# Edits to a minibinder against an Xre-family antitoxin

The target was the Xre-family antitoxin component of a toxin-antitoxin system, possibly a single domain of it.

Target sequence: MKTAFEEYNRIVSSIPDNIRREVDIEMAVSNRIYDLMTQKGLSKAEFARSIGKRPCEITKWLSGQHNFTLSTLAMLSSFFGQPIIIVG

Starting binder, 73 residues: DEKKLKSEAKAILKFVKEFAPDEFPEYFKKLKKIIKALKSAKDPKAKAKPEHEFAKLMLWVKQKVERKMKKEQ

Predicted structure:
Amino acid sequence: MKTAFEEYNRIVSSIPDNIRREVDIEMAVSNRIYDLMTQKGLSKAEFARSIGKRPCEITKWLSGQHNFTLSTLAMLSSFFGQPIIIVG
Amino acid sequence: DEKKLKSEAKAILKFVKEFAPDEFPEYFKKLKKIIKALKSAKDPKAKAKPEHEFAKLMLWVKQKVERKMKKEQ
Repeated sequence: MKTAFEEYNRIVSSIPDNIRREVDIEMAVSNRIYDLMTQKGLSKAEFARSIGKRPCEITKWLSGQHNFTLSTLAMLSSFFGQPIIIVG
Repeated sequence: DEKKLKSEAKAILKFVKEFAPDEFPEYFKKLKKIIKALKSAKDPKAKAKPEHEFAKLMLWVKQKVERKMKKEQ
């Protein structure tokens, strides 16, 4: 147990900071979208229908593992009437 | 290279199987796709994207396991 966990942590310690930040951003964006969806009282299916997407695409978006385009982030910001990300 | 890739891939799968076994099929599937892309890449430029995805997978696995360990404590 301790050895396997220590071995894995050593392997990931060499991952460049920019990739670590990318993963952190992906998770944060997914969480933000989930929070906004919940605030609107939308199920995943209702959310998908409202923006002309399939529920499987929403599942991907909420995974914390999706690299969003700026175009998609802008569309979602317009839909929710609130920013997904803030630069600055 | 391939020897290091194989060793790291085994470490990922061992780690997932031990600490988050219910996630194993999904991570195994993702890992297979990345390794296939790395093996089929013919130059360093073609390897950049799957290498990037491999690094992200390792971080995703770590985050998932740490979350499960906190819930079990």

The site was largely helical. It ran from target Phe5, Tyr8, Ile11 and Val12 through Ile15, Ile19 and Val23 to Met27, with charged Arg20, Glu22, Asp24 and Glu26 alongside and a loop bearing Gly64 and Gln65 nearby. The binder's first helix lay against the target's N-terminal stretch, and its third helix extended across the site.

All structures and binding effects described here were computed, and none was measured. Each design was made from the best one so far, the incumbent, and compared with it. Edits always refer to binder residues.

## Design 1: Ile12→Phe

With Ile12→Phe, the binder was predicted to hold the target more tightly. Both side chains, on the first helix, rested against target Tyr8, but an aromatic ring probably offered it a broader surface. Binder Val61 lost touch with that tyrosine, while binder Leu59 reached target Val12, and binder Trp60 met target Met27 and hydrogen-bonded to the backbone of target Gly64. This design became the incumbent.

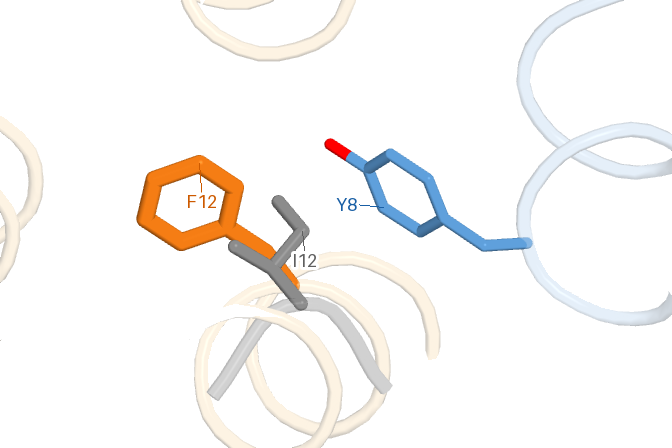
Ile12→Phe beside target Tyr8, with the old side chain gray, the new one orange and the target's residues blue. The close-ups each come from a single predicted structure, whose polar contacts are dashed; only those that persist from model to model count as bonds in the text.

## Design 2: His52→Arg

His52→Arg amounted to a neutral change in predicted binding. On the third helix, histidine had leaned on target Ile19 and hydrogen-bonded to target Glu22. Arginine kept the first contact and turned the second into a salt bridge. Water competes for exposed charges, which may explain why this brought no clear gain. The incumbent stayed.

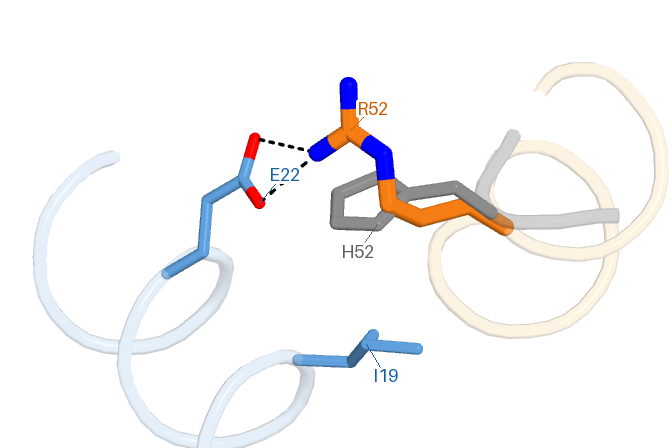
His52→Arg with target Ile19 and Glu22.

## Design 3: Ala55→Val

Ala55→Val lowered the computed affinity. Valine touched target Ile15 and Ile19 just as alanine had, but binder Met58 lost target Ile15, and binder Trp60 lost its hydrogen bond to target Gly64. The branched side chain may have been too bulky for a close fit, nudging the third helix away. Alanine was retained.

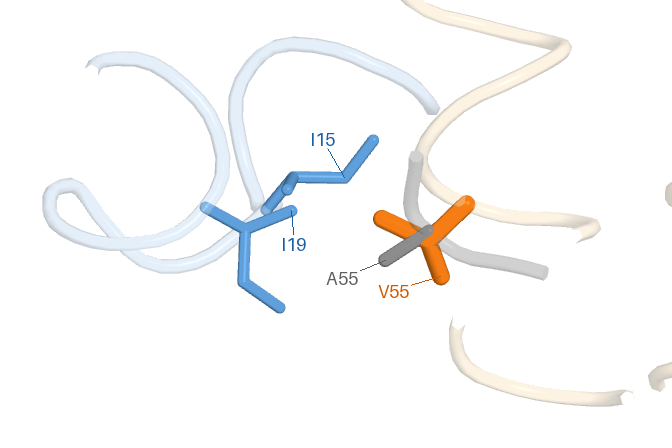
Ala55→Val with target Ile15 and Ile19.

## Design 4: Leu59→Lys

The Leu59→Lys variant was predicted to be a far weaker binder than the incumbent. Leucine had sat on the third helix among target Val12, Ile15, Ile19, Arg20 and Val23, and with lysine no reliable bound arrangement emerged. Burying a positive charge in this mostly nonpolar patch, next to an arginine, was probably too costly. The edit was dropped.

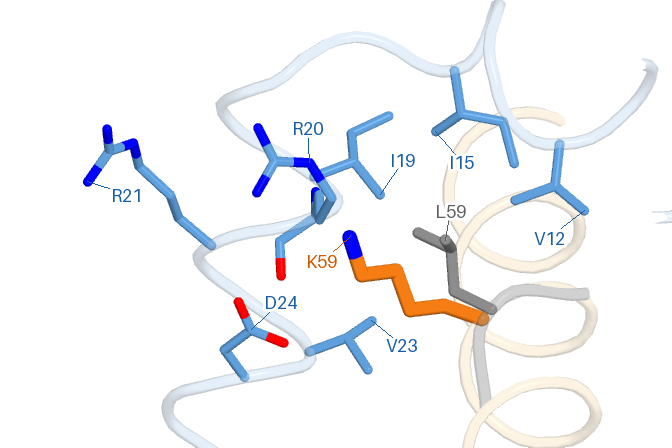
Leu59→Lys laid onto the earlier design's pose, amid target Val12, Ile15, Ile19, Arg20 and Val23.

## Design 5: Trp60→Phe

When Trp60→Phe was tried, modelled binding rose. Tryptophan had contacted target Val23, Met27 and Gln65 and hydrogen-bonded to target Glu26 and the Gly64 backbone. Phenylalanine gave up those bonds and nestled against target Met27, Gly64 and Gln65. Binder Ala11 and Met58 also gained contacts with target Glu7 and Ile11, respectively. The smaller ring may have let the whole binder seat better. This design became the incumbent.

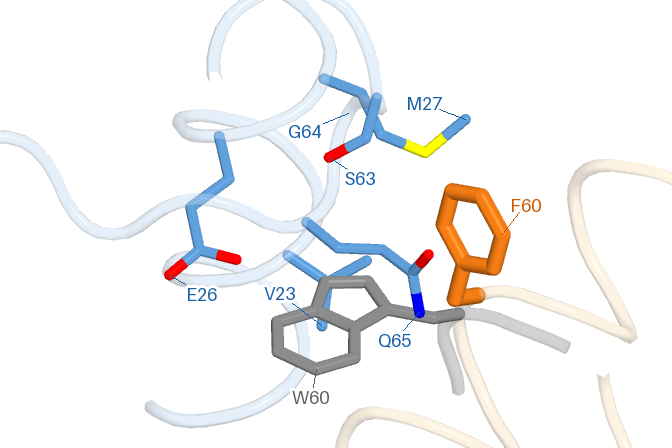
Trp60→Phe with target Val23, Glu26, Met27, Gly64 and Gln65.

## Design 6: Phe60→Leu and Gln63→Arg

With Phe60→Leu and Gln63→Arg, the binder appeared in the model to bind less tightly. Leucine kept the ring's partners, target Met27, Gly64 and Gln65. One helical turn along, arginine replaced a hydrogen bond to target Asp24 with a salt bridge, but lay near the like charge of target Arg20. This design alone could not apportion the loss, and neither edit was kept.

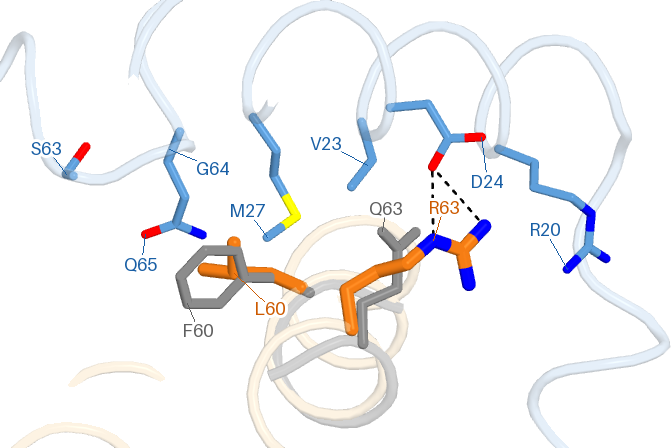
Phe60→Leu and Gln63→Arg with target Arg20, Asp24, Met27, Gly64 and Gln65.

## Design 7: Lys62→Asn

The predicted effect of Lys62→Asn was neutral. Lysine, on the third helix, had rested on target Val12. Asparagine kept that contact, touched target Tyr8 and hydrogen-bonded to target Asn9. These additions brought no evident benefit, perhaps because an exposed hydrogen bond merely replaces one to water. Lysine stayed.

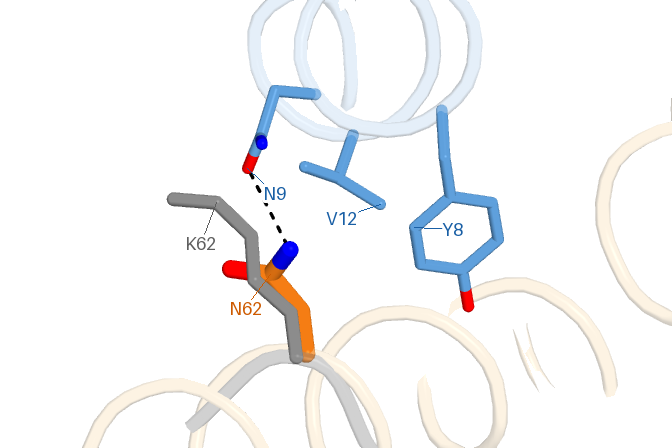
Lys62→Asn with target Tyr8, Asn9 and Val12.

## Design 8: Gln63→Arg

On its own, Gln63→Arg left the computed affinity about unchanged. Like glutamine, arginine lay against target Met27, and its salt bridge to target Asp24 may have been offset by repulsion from target Arg20. This pointed to Phe60→Leu as the likely liability in design 6, suggesting that leucine filled the space less well than a flat ring. The incumbent stood.

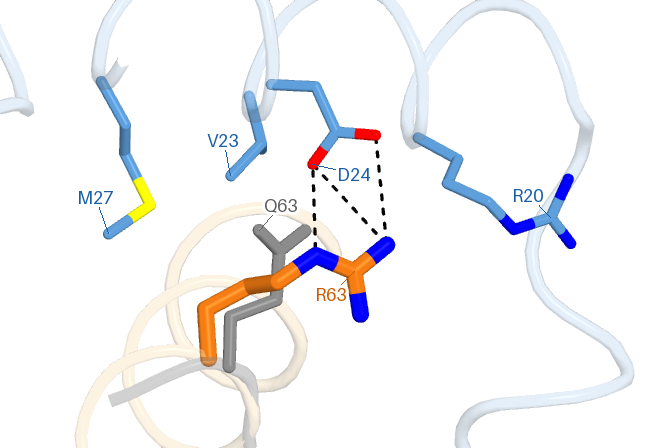
Gln63→Arg with target Arg20, Asp24 and Met27.

## Design 9: His52→Phe and Leu59→Gln

The variant carrying His52→Phe and Leu59→Gln was the weaker binder by prediction. Phe52 touched target Ile19 and Glu22 but could not hydrogen-bond. Gln59 kept target Arg20 and Val23 while losing target Val12, Ile15 and Ile19. A polar group in that nonpolar patch was a plausible cause, though the missing hydrogen bond may also have mattered. Both edits were discarded.

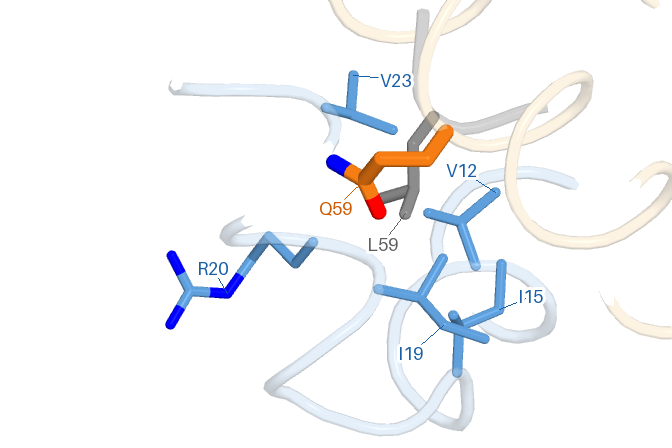
Leu59→Gln with target Val12, Ile15, Ile19, Arg20 and Val23.

## Design 10: Phe60→Asp

Phe60→Asp was tried, and modelled binding fell steeply. Aspartate retained only target Gln65, abandoning target Met27 and Gly64, and the contacts gained by binder Ala11 and Met58 in design 5 vanished. A short, charged side chain presumably could not cover this surface, and target Glu26 was an unfavorable neighbor for it. Phenylalanine remained.

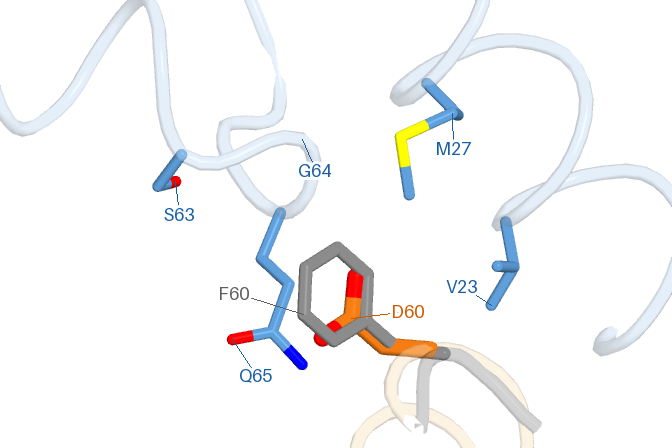
Phe60→Asp with target Val23, Met27, Gly64 and Gln65.

## Design 11: Phe12→Arg and Phe15→Leu

With Phe12→Arg and Phe15→Leu, the binder was expected to bind far less tightly. Both first-helix rings had contacted target Tyr8, and Phe15 had also met target Phe5. The variant could not be placed on the target with confidence. Dismantling this aromatic cluster and introducing a charge probably explained the result, though the edits were not separated. Neither was kept.

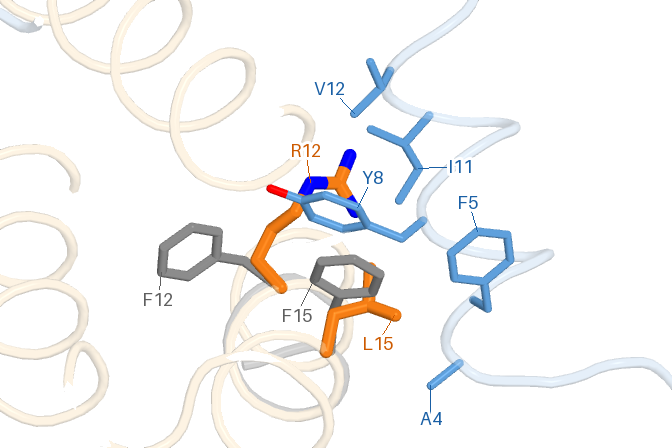
Phe12→Arg and Phe15→Leu laid onto the earlier design's pose, near target Phe5, Tyr8 and Ile11.

## Design 12: Lys30→Gln and Leu59→Val

Together, Lys30→Gln and Leu59→Val gave a predicted improvement. On the second helix, Lys30 had only grazed target Gln65, whereas glutamine hydrogen-bonded to it. Val59 kept target Ile15, Arg20 and Val23 but released target Val12 and Ile19. Binder Lys56 took up target Ile19, Phe60 reached target Val23, and Lys62 touched target Asn9. A smaller, still nonpolar residue at 59 may have let its neighbors approach, but neither edit could be credited alone. Both entered the new incumbent.

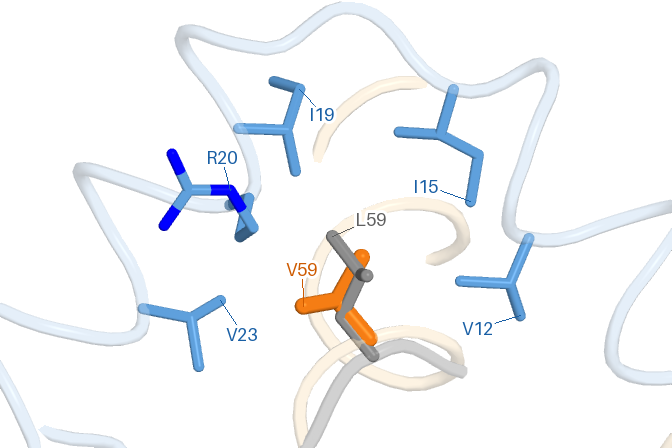
Leu59→Val with target Val12, Ile15, Ile19, Arg20 and Val23.

## Design 13: Ala11→Leu and Met58→Leu

Ala11→Leu with Met58→Leu kept the computed affinity about level. On the first helix, Leu11 added target Ala4, Tyr8 and Ile11 to alanine's contact with target Glu7. On the third, Leu58 lost target Ile11 but kept target Ile15 and Tyr8, including a backbone hydrogen bond to the tyrosine. Gain and loss may have cancelled, and the incumbent stayed.

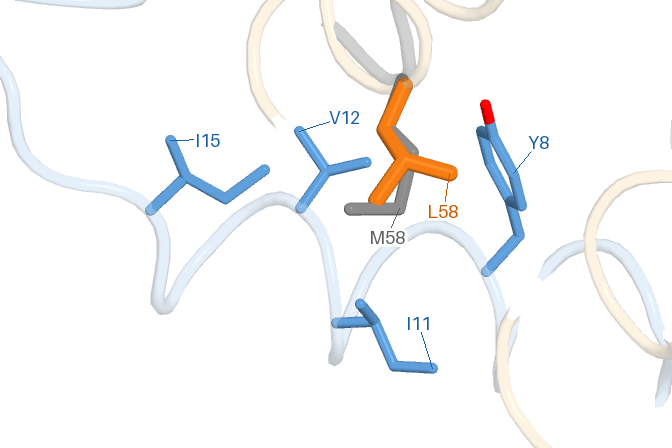
Met58→Leu with target Tyr8, Ile11 and Ile15.

## Design 14: Phe12→Ala

The Phe12→Ala variant was predicted to be much weaker than the incumbent. Alanine still touched target Tyr8, and binder Val61 regained it, but binder Ala11 lost target Glu7 and Lys62 lost target Asn9. A methyl group covers far less than a ring, so, together with design 1, this suggested that the extent of packing at position 12 mattered. The edit was rejected.

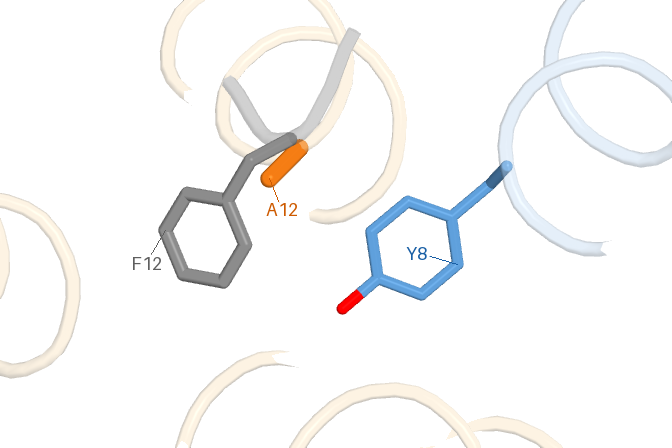
Phe12→Ala beside target Tyr8.

## Design 15: Gln63→Arg

When Gln63→Arg was tried on the current incumbent, modelled binding held steady. Arginine again exchanged the hydrogen bond to target Asp24 for a salt bridge, close to target Arg20, while binder Lys56 slipped off target Ile19. Attraction and repulsion seemed to balance as before, and glutamine stayed.

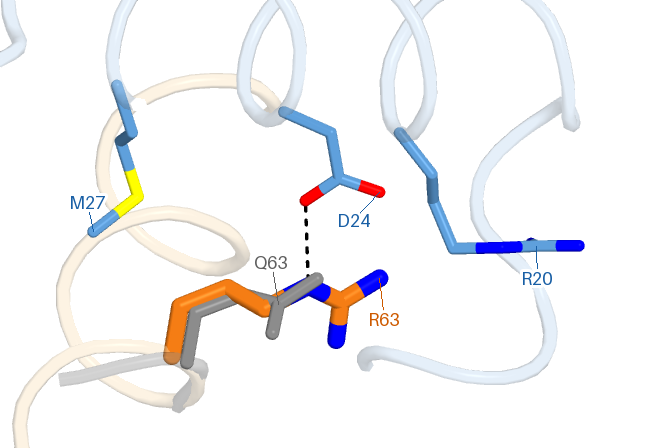
Gln63→Arg with target Arg20, Asp24 and Met27.

## Design 16: Ala11→Leu and Leu57→Glu

With Ala11→Leu and Leu57→Glu, the binder was predicted to bind less tightly. Leu11 added contacts with target Tyr8 and Ile11. On the third helix, Leu57 had only brushed target Tyr8 and Gln65. Glutamate hydrogen-bonded to the latter, while binder Gln30 lost its own bond there and Met58 lost target Ile11. Since design 13 had tolerated Leu11, the new charge was the likelier cause, though it was not tested alone. Neither edit was kept.

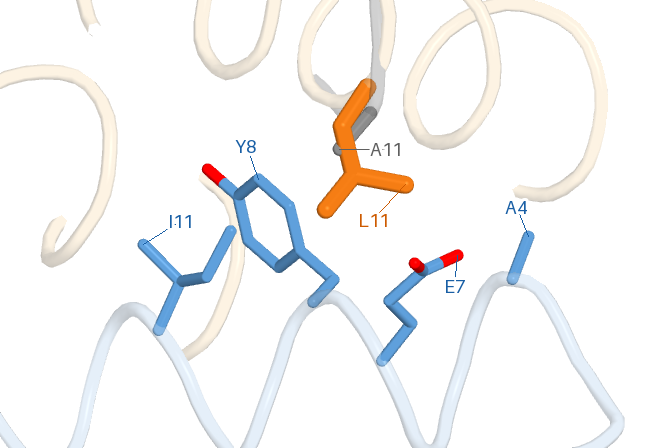
Ala11→Leu with target Ala4, Glu7, Tyr8 and Ile11.

## Design 17: Phe60→Ser

Phe60→Ser was a large setback for predicted binding. The ring had spanned target Val23, Met27, Gly64 and Gln65, whereas serine scarcely reached Val23 and Gln65. A new hydrogen bond from binder Lys64 to target Gln65 did not compensate. Because serine is uncharged, lost packing alone seemed enough to cause a steep fall here. Phenylalanine was retained.

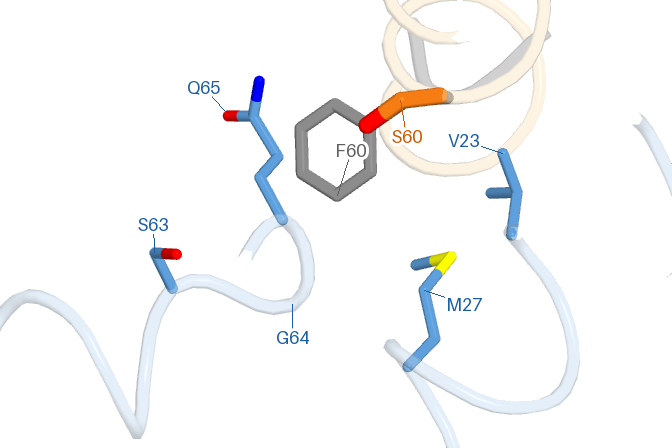
Phe60→Ser with target Val23, Met27, Gly64 and Gln65.

## Design 18: Leu13→Lys

Leu13→Lys left the computed affinity essentially unchanged. Although next to binder Phe12 on the first helix, neither side chain made a lasting contact with the target, which probably explained why a charge was tolerated. The incumbent stood.

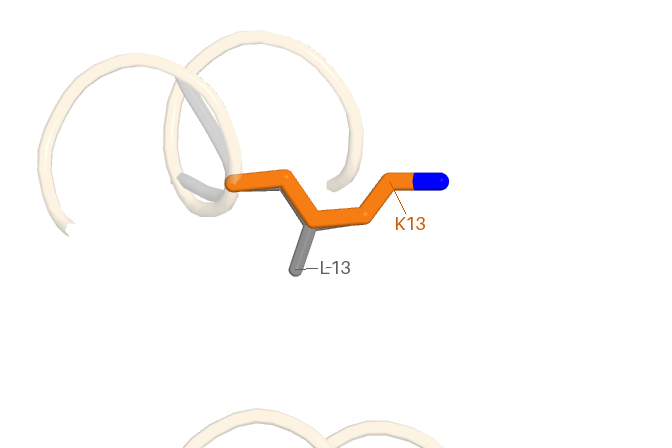
Leu13→Lys, with no target residue close enough to be drawn.

## Design 19: Phe15→Val and Gln63→Arg

The variant with Phe15→Val and Gln63→Arg was predicted to be neither stronger nor weaker. Val15 kept target Phe5 and Tyr8 and added target Ala4, while Arg63 again paired with target Asp24 near Arg20. Binder Lys62 and Val65 gained contact with target Phe5, though a few contacts lapsed elsewhere. As Arg63 alone had been neutral, position 15 appeared to accept a smaller nonpolar residue, making Phe12→Arg the likelier culprit in design 11. The incumbent was unchanged.

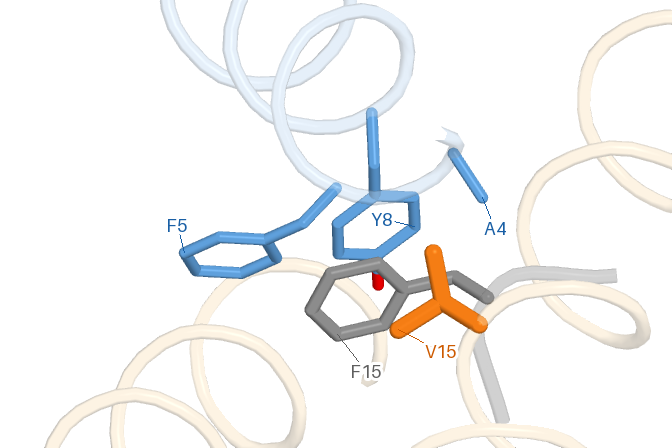
Phe15→Val with target Ala4, Phe5 and Tyr8.

## The best design

Design 12 was the best overall, carrying Ile12→Phe, Lys30→Gln, Leu59→Val and Trp60→Phe. It was predicted to bind far better than the starting design, with a confidently modelled interface.

Final sequence: DEKKLKSEAKAFLKFVKEFAPDEFPEYFKQLKKIIKALKSAKDPKAKAKPEHEFAKLMVFVKQKVERKMKKEQ

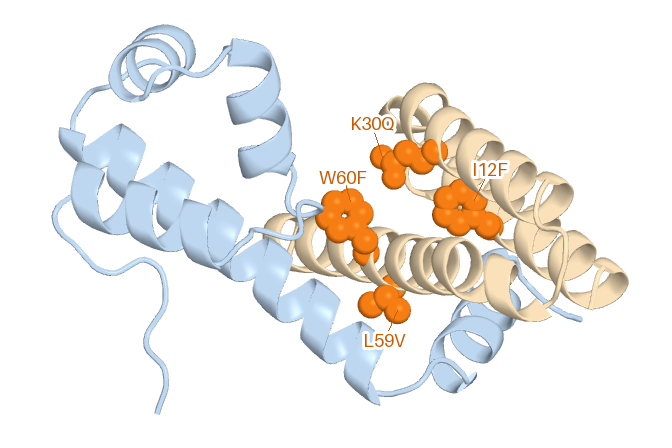
The whole final complex, with the target pale blue, the binder pale orange and the side chains that differ from the start as orange spheres.

## What the target wants from a binder

The predictions favored nonpolar packing at three binder positions. Position 12 did best with phenylalanine against target Tyr8. Position 59 suited valine or leucine against target Ile15, Arg20 and Val23. Position 60 preferred phenylalanine between target Met27 and the Gly64–Gln65 loop, over tryptophan and probably leucine. Nearby, alanine was favored over valine at 55, and glutamine at 30, facing target Gln65, belonged to a favorable pair of edits.

There was more latitude at binder positions 13, 52, 62 and 63, and apparently among nonpolar residues at 11, 15 and 58. Added salt bridges at 52 and 63 and a hydrogen bond at 62 brought no predicted gain. The predictions argued most strongly against shrinking the rings at 12 and 60 to small side chains and against charge at 59 or 60. Arginine at 12, glutamine at 59 and glutamate at 57 also looked unfavorable, although each was seen only alongside another edit.